# Shaping a minibinder against copper resistance protein C

The starting design is an 81-residue, three-helix minibinder that lays helices 1 and 3 across the strands and loops of its target, copper resistance protein C from Alteromonadaceae. All structures and binding outcomes here are computed, not measured.

Target sequence: MRLLSVLLLMWSMTAAAHTHLTASVPADNAMLMKAPEALSLTYSAEVIMLNVTVTDSKGKKVPFGFKPVTKATSEFNWTLPTLKPDTYVVNWTIVGKDGHKVQKEYSFMVH

Starting binder: QEQEEENGVSLPQLLDAYERKEPEVERAIRRLRRQGKSDDEIKREGMRIIREEYKRKYGKEIPEDSRFGSILAELVEQLMQ

On helix 1, binder L11 meets target V95, while binder L15, Y18 and E19 gather around target T70. On helix 3, binder I71, E74 and L75 cover target L50, flanked by hydrogen bonds from binder R67, S70 and Q78 to target H100, K101 and N51, respectively.

Each round alters the best design so far, called the template, and is judged against it.

## The two contacting helices

Q: Round 1 makes R67->S and L75->Q. Binder R67 rests on and hydrogen-bonds to target H100, and binder L75 lies against target L50 and P68. Is the result likely to be stickier?

A: No, it is predicted to be far less sticky, and no reliable bound arrangement emerges. Serine may be too short and glutamine too polar, but their effects cannot be separated.

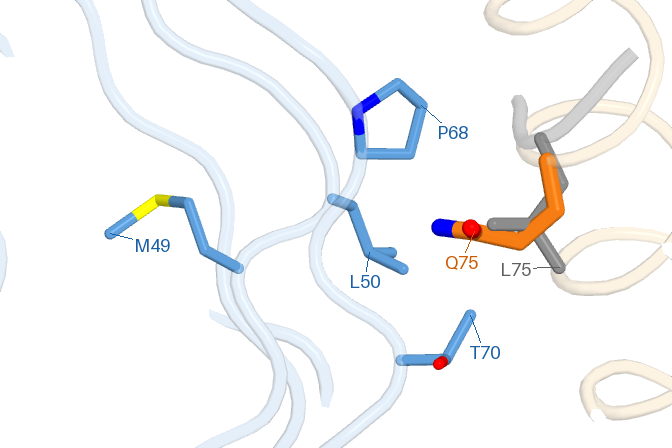
L75->Q beside target M49, L50, P68 and T70, with the old side chain gray, the new one orange and target residues blue. Throughout, dashed lines are the polar contacts of just the one model drawn; a bond that most other predictions lack is treated as absent in the text.

Q: Round 2 pairs R67->S, shortening the partner of target H100, with G8->E, at a loop position without steady target contact. Does this strengthen binding?

A: No, predicted binding gets far weaker, and the binder's placement is uncertain. Two setbacks now implicate the loss of arginine, although replacing a flexible glycine could also strain the loop.

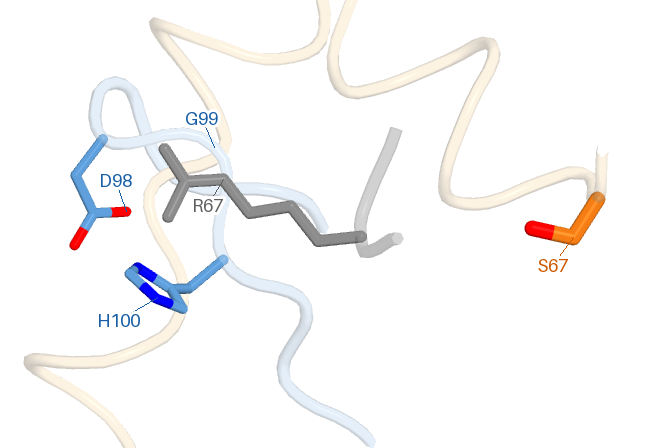
R67->S, laid onto the earlier design's pose, near target D98, G99 and H100.

Q: Round 3 brings L15->H, E19->N and E74->M. The leucine touches target I48 and T70, the first glutamate hydrogen-bonds to target T70, and the second leans on target L50. Does the trio favour binding or disfavour it?

A: It heavily disfavours modelled binding, leaving no dependable contacts to inspect. A polar histidine beside the greasy target I48 is one plausible cause, but any of the three could contribute.

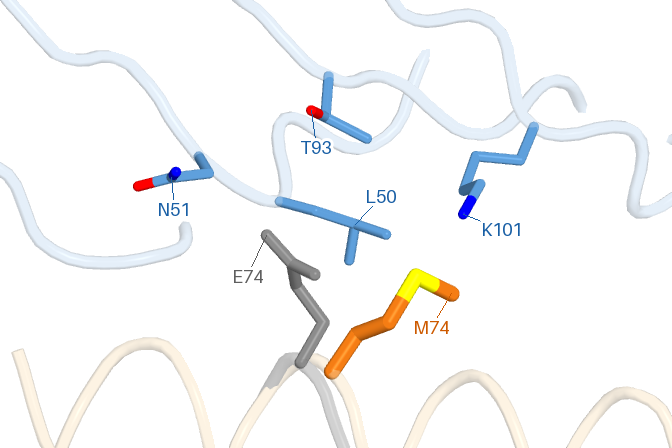
E74->M with target L50, N51, T93 and K101.

Q: Round 4 tries L15->N, R67->I and L75->F, replacing side chains that meet target I48 and T70, H100, and L50 and P68, respectively. Keep or toss?

A: Toss; computed binding worsens greatly, with no convincing complex. Lost nonpolar surface, a lost hydrogen bond and added bulk may all matter. The starting design remains the template.

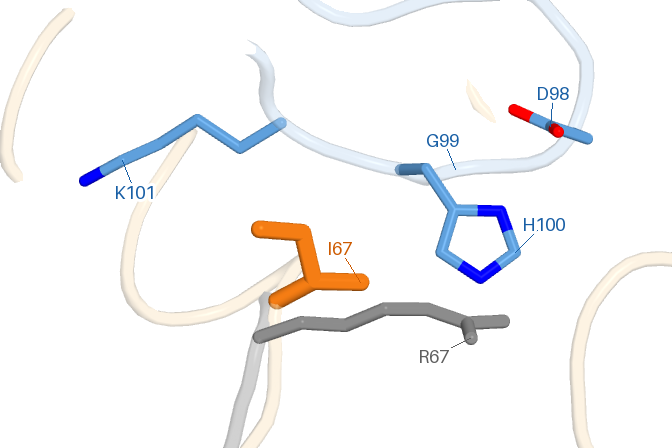
R67->I with target D98, G99, H100 and K101.

## The N-terminal loop and the region around target K97

Q: Round 5 makes E2->W and E4->A, replacing loop glutamates that have no lasting hold on the target. Could you tell me whether this tends to improve or spoil binding?

A: It tends to improve predicted binding, and both substitutions enter the template. Binder W2 settles against target V47, I48, A72, G96 and K97, while binder A4 only grazes target K97 and G99. Binder Q3 gains a backbone-to-backbone hydrogen bond with target K97, and binder R67 now presses on target G99. The broad tryptophan ring probably anchors the loop on a largely nonpolar patch, though this round does not isolate it.

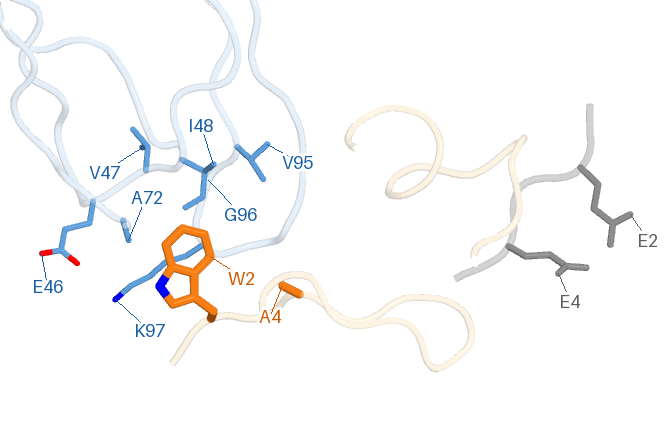
E2->W and E4->A, with the old binder laid onto the new pose, near target V47, I48, A72, G96 and K97.

Q: Round 6 combines Q3->E, D40->E and P63->K. Of the old residues, only binder Q3 engages the target, through that backbone bond. Is the binder likely to become stickier?

A: Yes, it is predicted to be stickier, and all three carry forward. None of the new residues makes steady target contact here, so the contacts do not explain the gain.

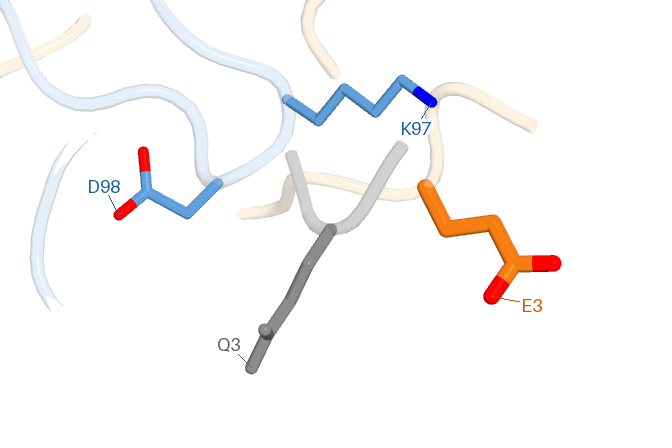
Q3->E beside target K97 and D98.

Q: Round 7 makes W2->Q and A4->E. The tryptophan covers the patch around target V47, and the alanine by now rests on target D98. Does the pair strengthen binding?

A: No, modelled binding gets weaker, so the template stands. Neither replacement holds on to the target, suggesting that these flexible, polar side chains are poor anchors here.

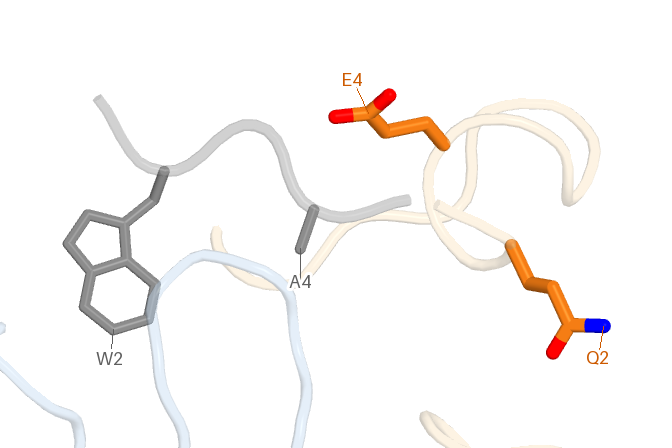
W2->Q and A4->E, with the old binder laid onto the new pose.

Q: Round 8 makes F68->M on helix 3, where the phenylalanine just brushes target G99. Does it favour binding or disfavour it?

A: It favours predicted binding and joins the template. Methionine also only skims target G99, but binder L11 gains contact with target I48, while binder R67 stops pressing on target G99. Exchanging a rigid ring for a pliable chain may let the helices settle differently.

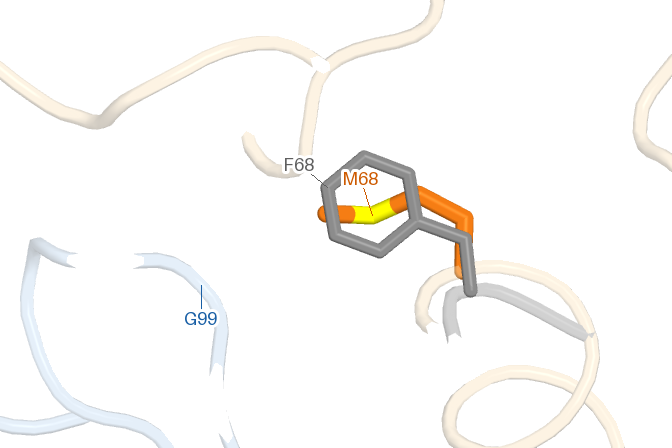
F68->M beside target G99.

## The contact face and its outskirts

Q: Round 9 makes P23->E and R30->E on helix 1 and G69->A on helix 3. None of the old residues consistently touches the target. Keep or toss?

A: Either. Computed binding is about the same, and the template is retained. The replacements also stay clear of the target, so any benefit to helix stability goes unseen.

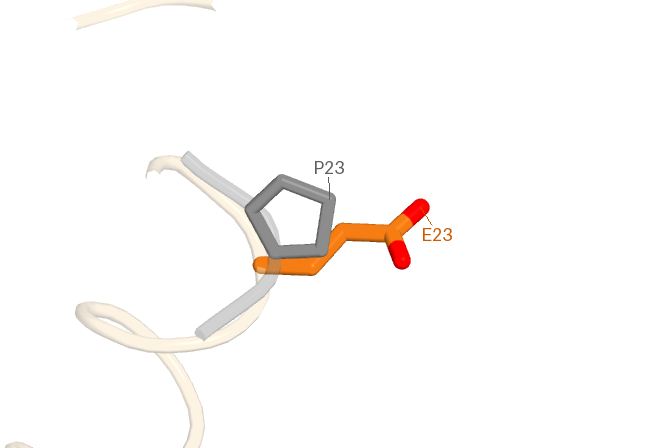
P23->E on the binder.

Q: Round 10 takes P23->E and R30->E alone, at the same noncontacting positions. Would you say they tend to improve or spoil binding?

A: They seem to do neither in the prediction, and are not adopted. Neither glutamate engages the target, and comparison with round 9 suggests that G69->A matters little too.

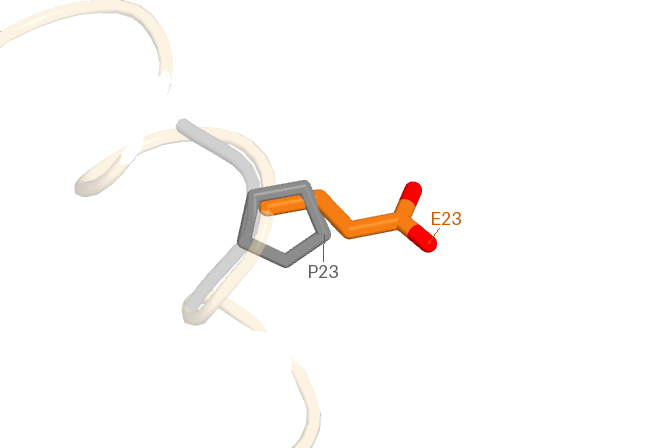
The binder's P23->E site.

Q: Round 11 makes Q13->E on helix 1, where the glutamine has no regular target partner. Is the binder likely to be stickier?

A: No, predicted stickiness is essentially unchanged, and the glutamine stays. The glutamate finds no partner either. Binder R67 loses its hydrogen bond to target H100, hinting that this particular bond is dispensable.

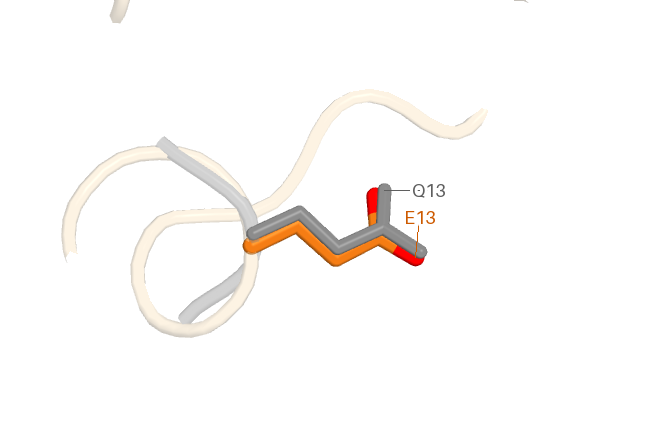
Q13->E on the binder.

Q: Round 12 makes K43->A and E52->R on helix 2, both outside the interface. Do they strengthen binding?

A: No, modelled binding stays about the same, and neither is carried forward. The new side chains remain off the target, which probably explains why their altered charges matter so little.

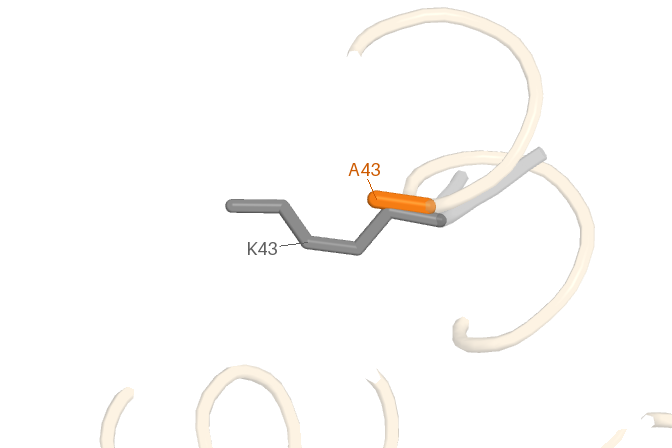
K43->A on the binder.

Q: Round 13 makes L75->F by itself, where leucine sits against target L50 and P68. Does it favour binding or disfavour it?

A: It disfavours predicted binding, so leucine stays. Phenylalanine keeps both partners and even reaches target T70. Touching more is not the same as fitting better: the ring may be too bulky for the helix to sit comfortably.

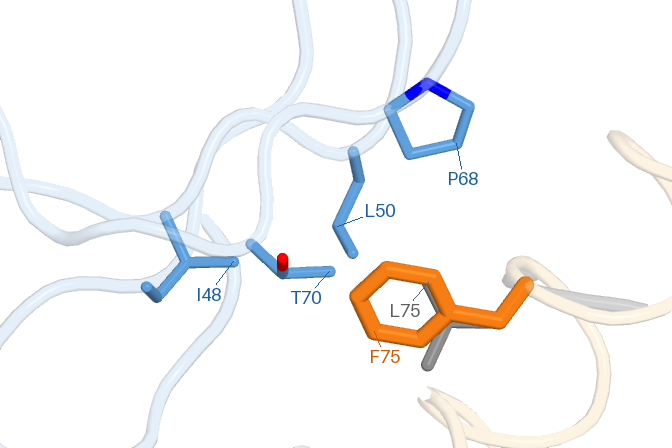
L75->F with target I48, L50, P68 and T70.

Q: Round 14 makes N7->D in the loop and E22->K on helix 1, neither at a site of persistent target contact. Keep or toss?

A: Keep; computed binding improves, and both enter the template. Neither new residue makes steady target contact. Longer-range electrostatics or loop shape might be responsible, but the contacts offer no explanation.

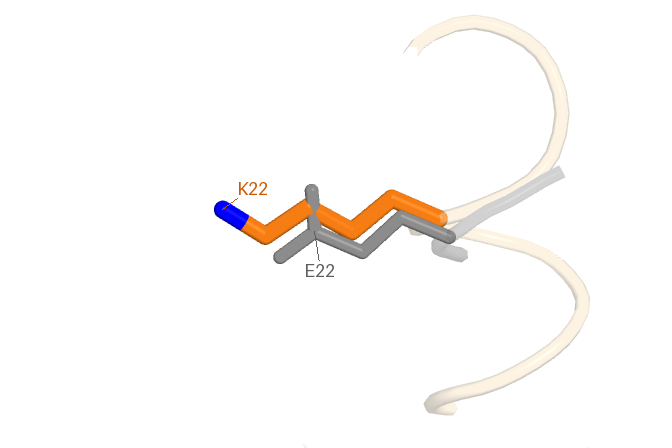
E22->K on the binder.

## The patches around target V47 and L50

Q: Round 15 makes W2->E alone, replacing the ring that lies on target V47, I48, A72, G96 and K97. Can you tell me whether this tends to improve or spoil binding?

A: It tends to spoil predicted binding, so tryptophan stays. The glutamate finds no stable contact. Binder E3, which in the template has a backbone bond to target K97 and touches target D98, loses both, and binder L11 leaves target I48. This single substitution shows that the tryptophan matters, probably by also holding its neighbours in place.

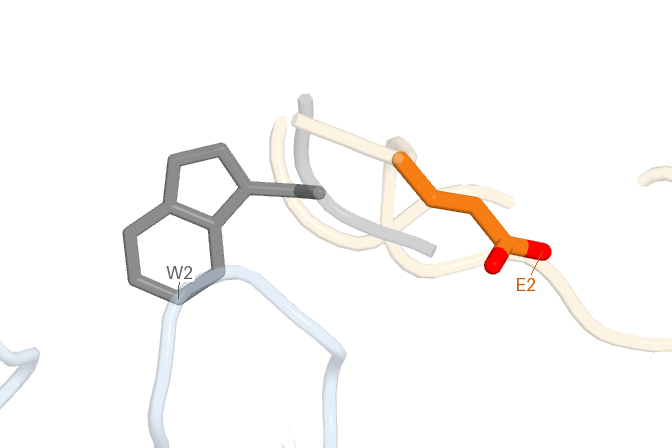
W2->E, with the old binder laid onto the new pose.

Q: Round 16 combines Y18->Q, M68->N and E74->D. The tyrosine rests on target T70, the methionine grazes target G99, and the glutamate lies along target L50 while forming a salt bridge with target K101. Is this likely to be stickier?

A: No, it is predicted to be far less sticky, and is dropped. Binder Q18 scarcely reaches target T70, and binder N68 has no steady contact. Binder D74 keeps the salt bridge but leaves target L50. Elsewhere, binder R67 loses a hydrogen bond to the backbone of target G99 and binder Q78 leaves target F66, although binder W2 gains target V95. Reduced packing is a likely cause, but no single substitution can be blamed.

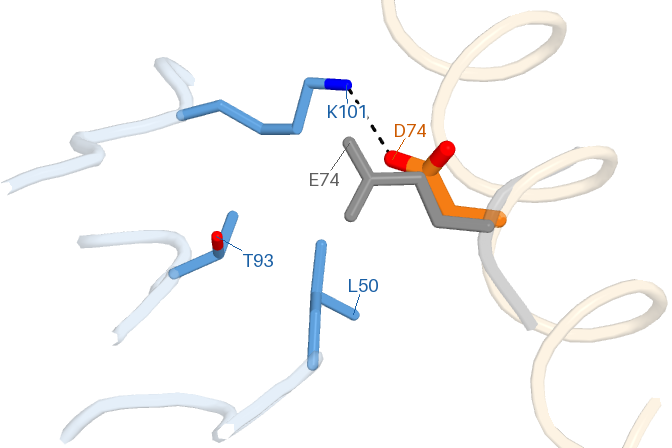
E74->D with target L50, T93 and K101.

Q: Round 17 makes L75->W, again replacing the leucine against target L50 and P68. Does it strengthen binding?

A: No, predicted binding gets far weaker, with no trustworthy placement, and the template stands. Phenylalanine hurts and the larger tryptophan hurts more, which suggests limited room.

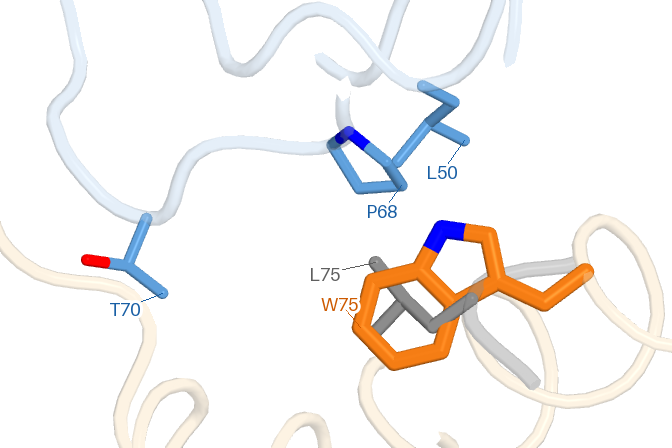
L75->W with target L50, P68 and T70.

## The whole interface

The best design is the template from round 14, carrying E2->W, Q3->E, E4->A, N7->D, E22->K, D40->E, P63->K and F68->M. It is predicted to bind far better than the start, with a confidently modelled interface.

Final binder: QWEAEEDGVSLPQLLDAYERKKPEVERAIRRLRRQGKSDEEIKREGMRIIREEYKRKYGKEIKEDSRMGSILAELVEQLMQ

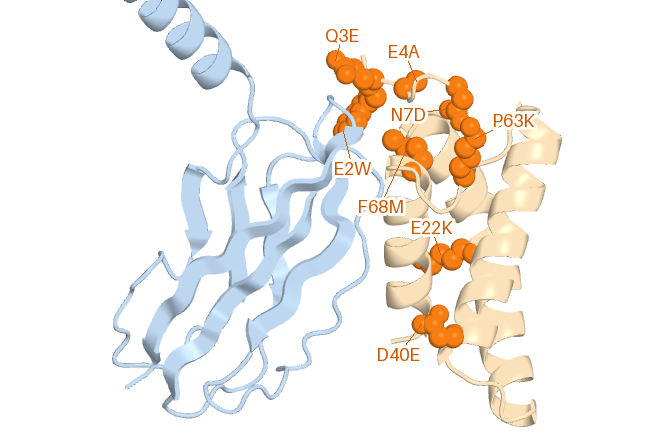
The final complex, with the target pale blue, the binder pale orange and side chains that differ from the start as orange spheres.

What does this target want? The predictions favour tryptophan at binder position 2, spread over the patch around target V47, I48 and A72, with the adjoining backbone bonded to target K97. They favour an aliphatic centre, with binder L11, L15, I71 and L75 covering target I48, L50, P68 and V95, and methionine over phenylalanine at binder position 68.

Around that centre, the favoured design keeps binder Y18 and E19 on target T70, binder R67 on target G99 and H100, binder S70 and E74 on target K101, and binder Q78 on target N51, F66 and P68. These side chains supply hydrogen bonds, charge pairing and packing, although none is tested alone.

The predictions argue against glutamate at binder position 2 and large aromatic rings at position 75. Less certainly, since those substitutions come in groups, they also argue against making the central leucines polar or shortening binder Y18, R67 and E74.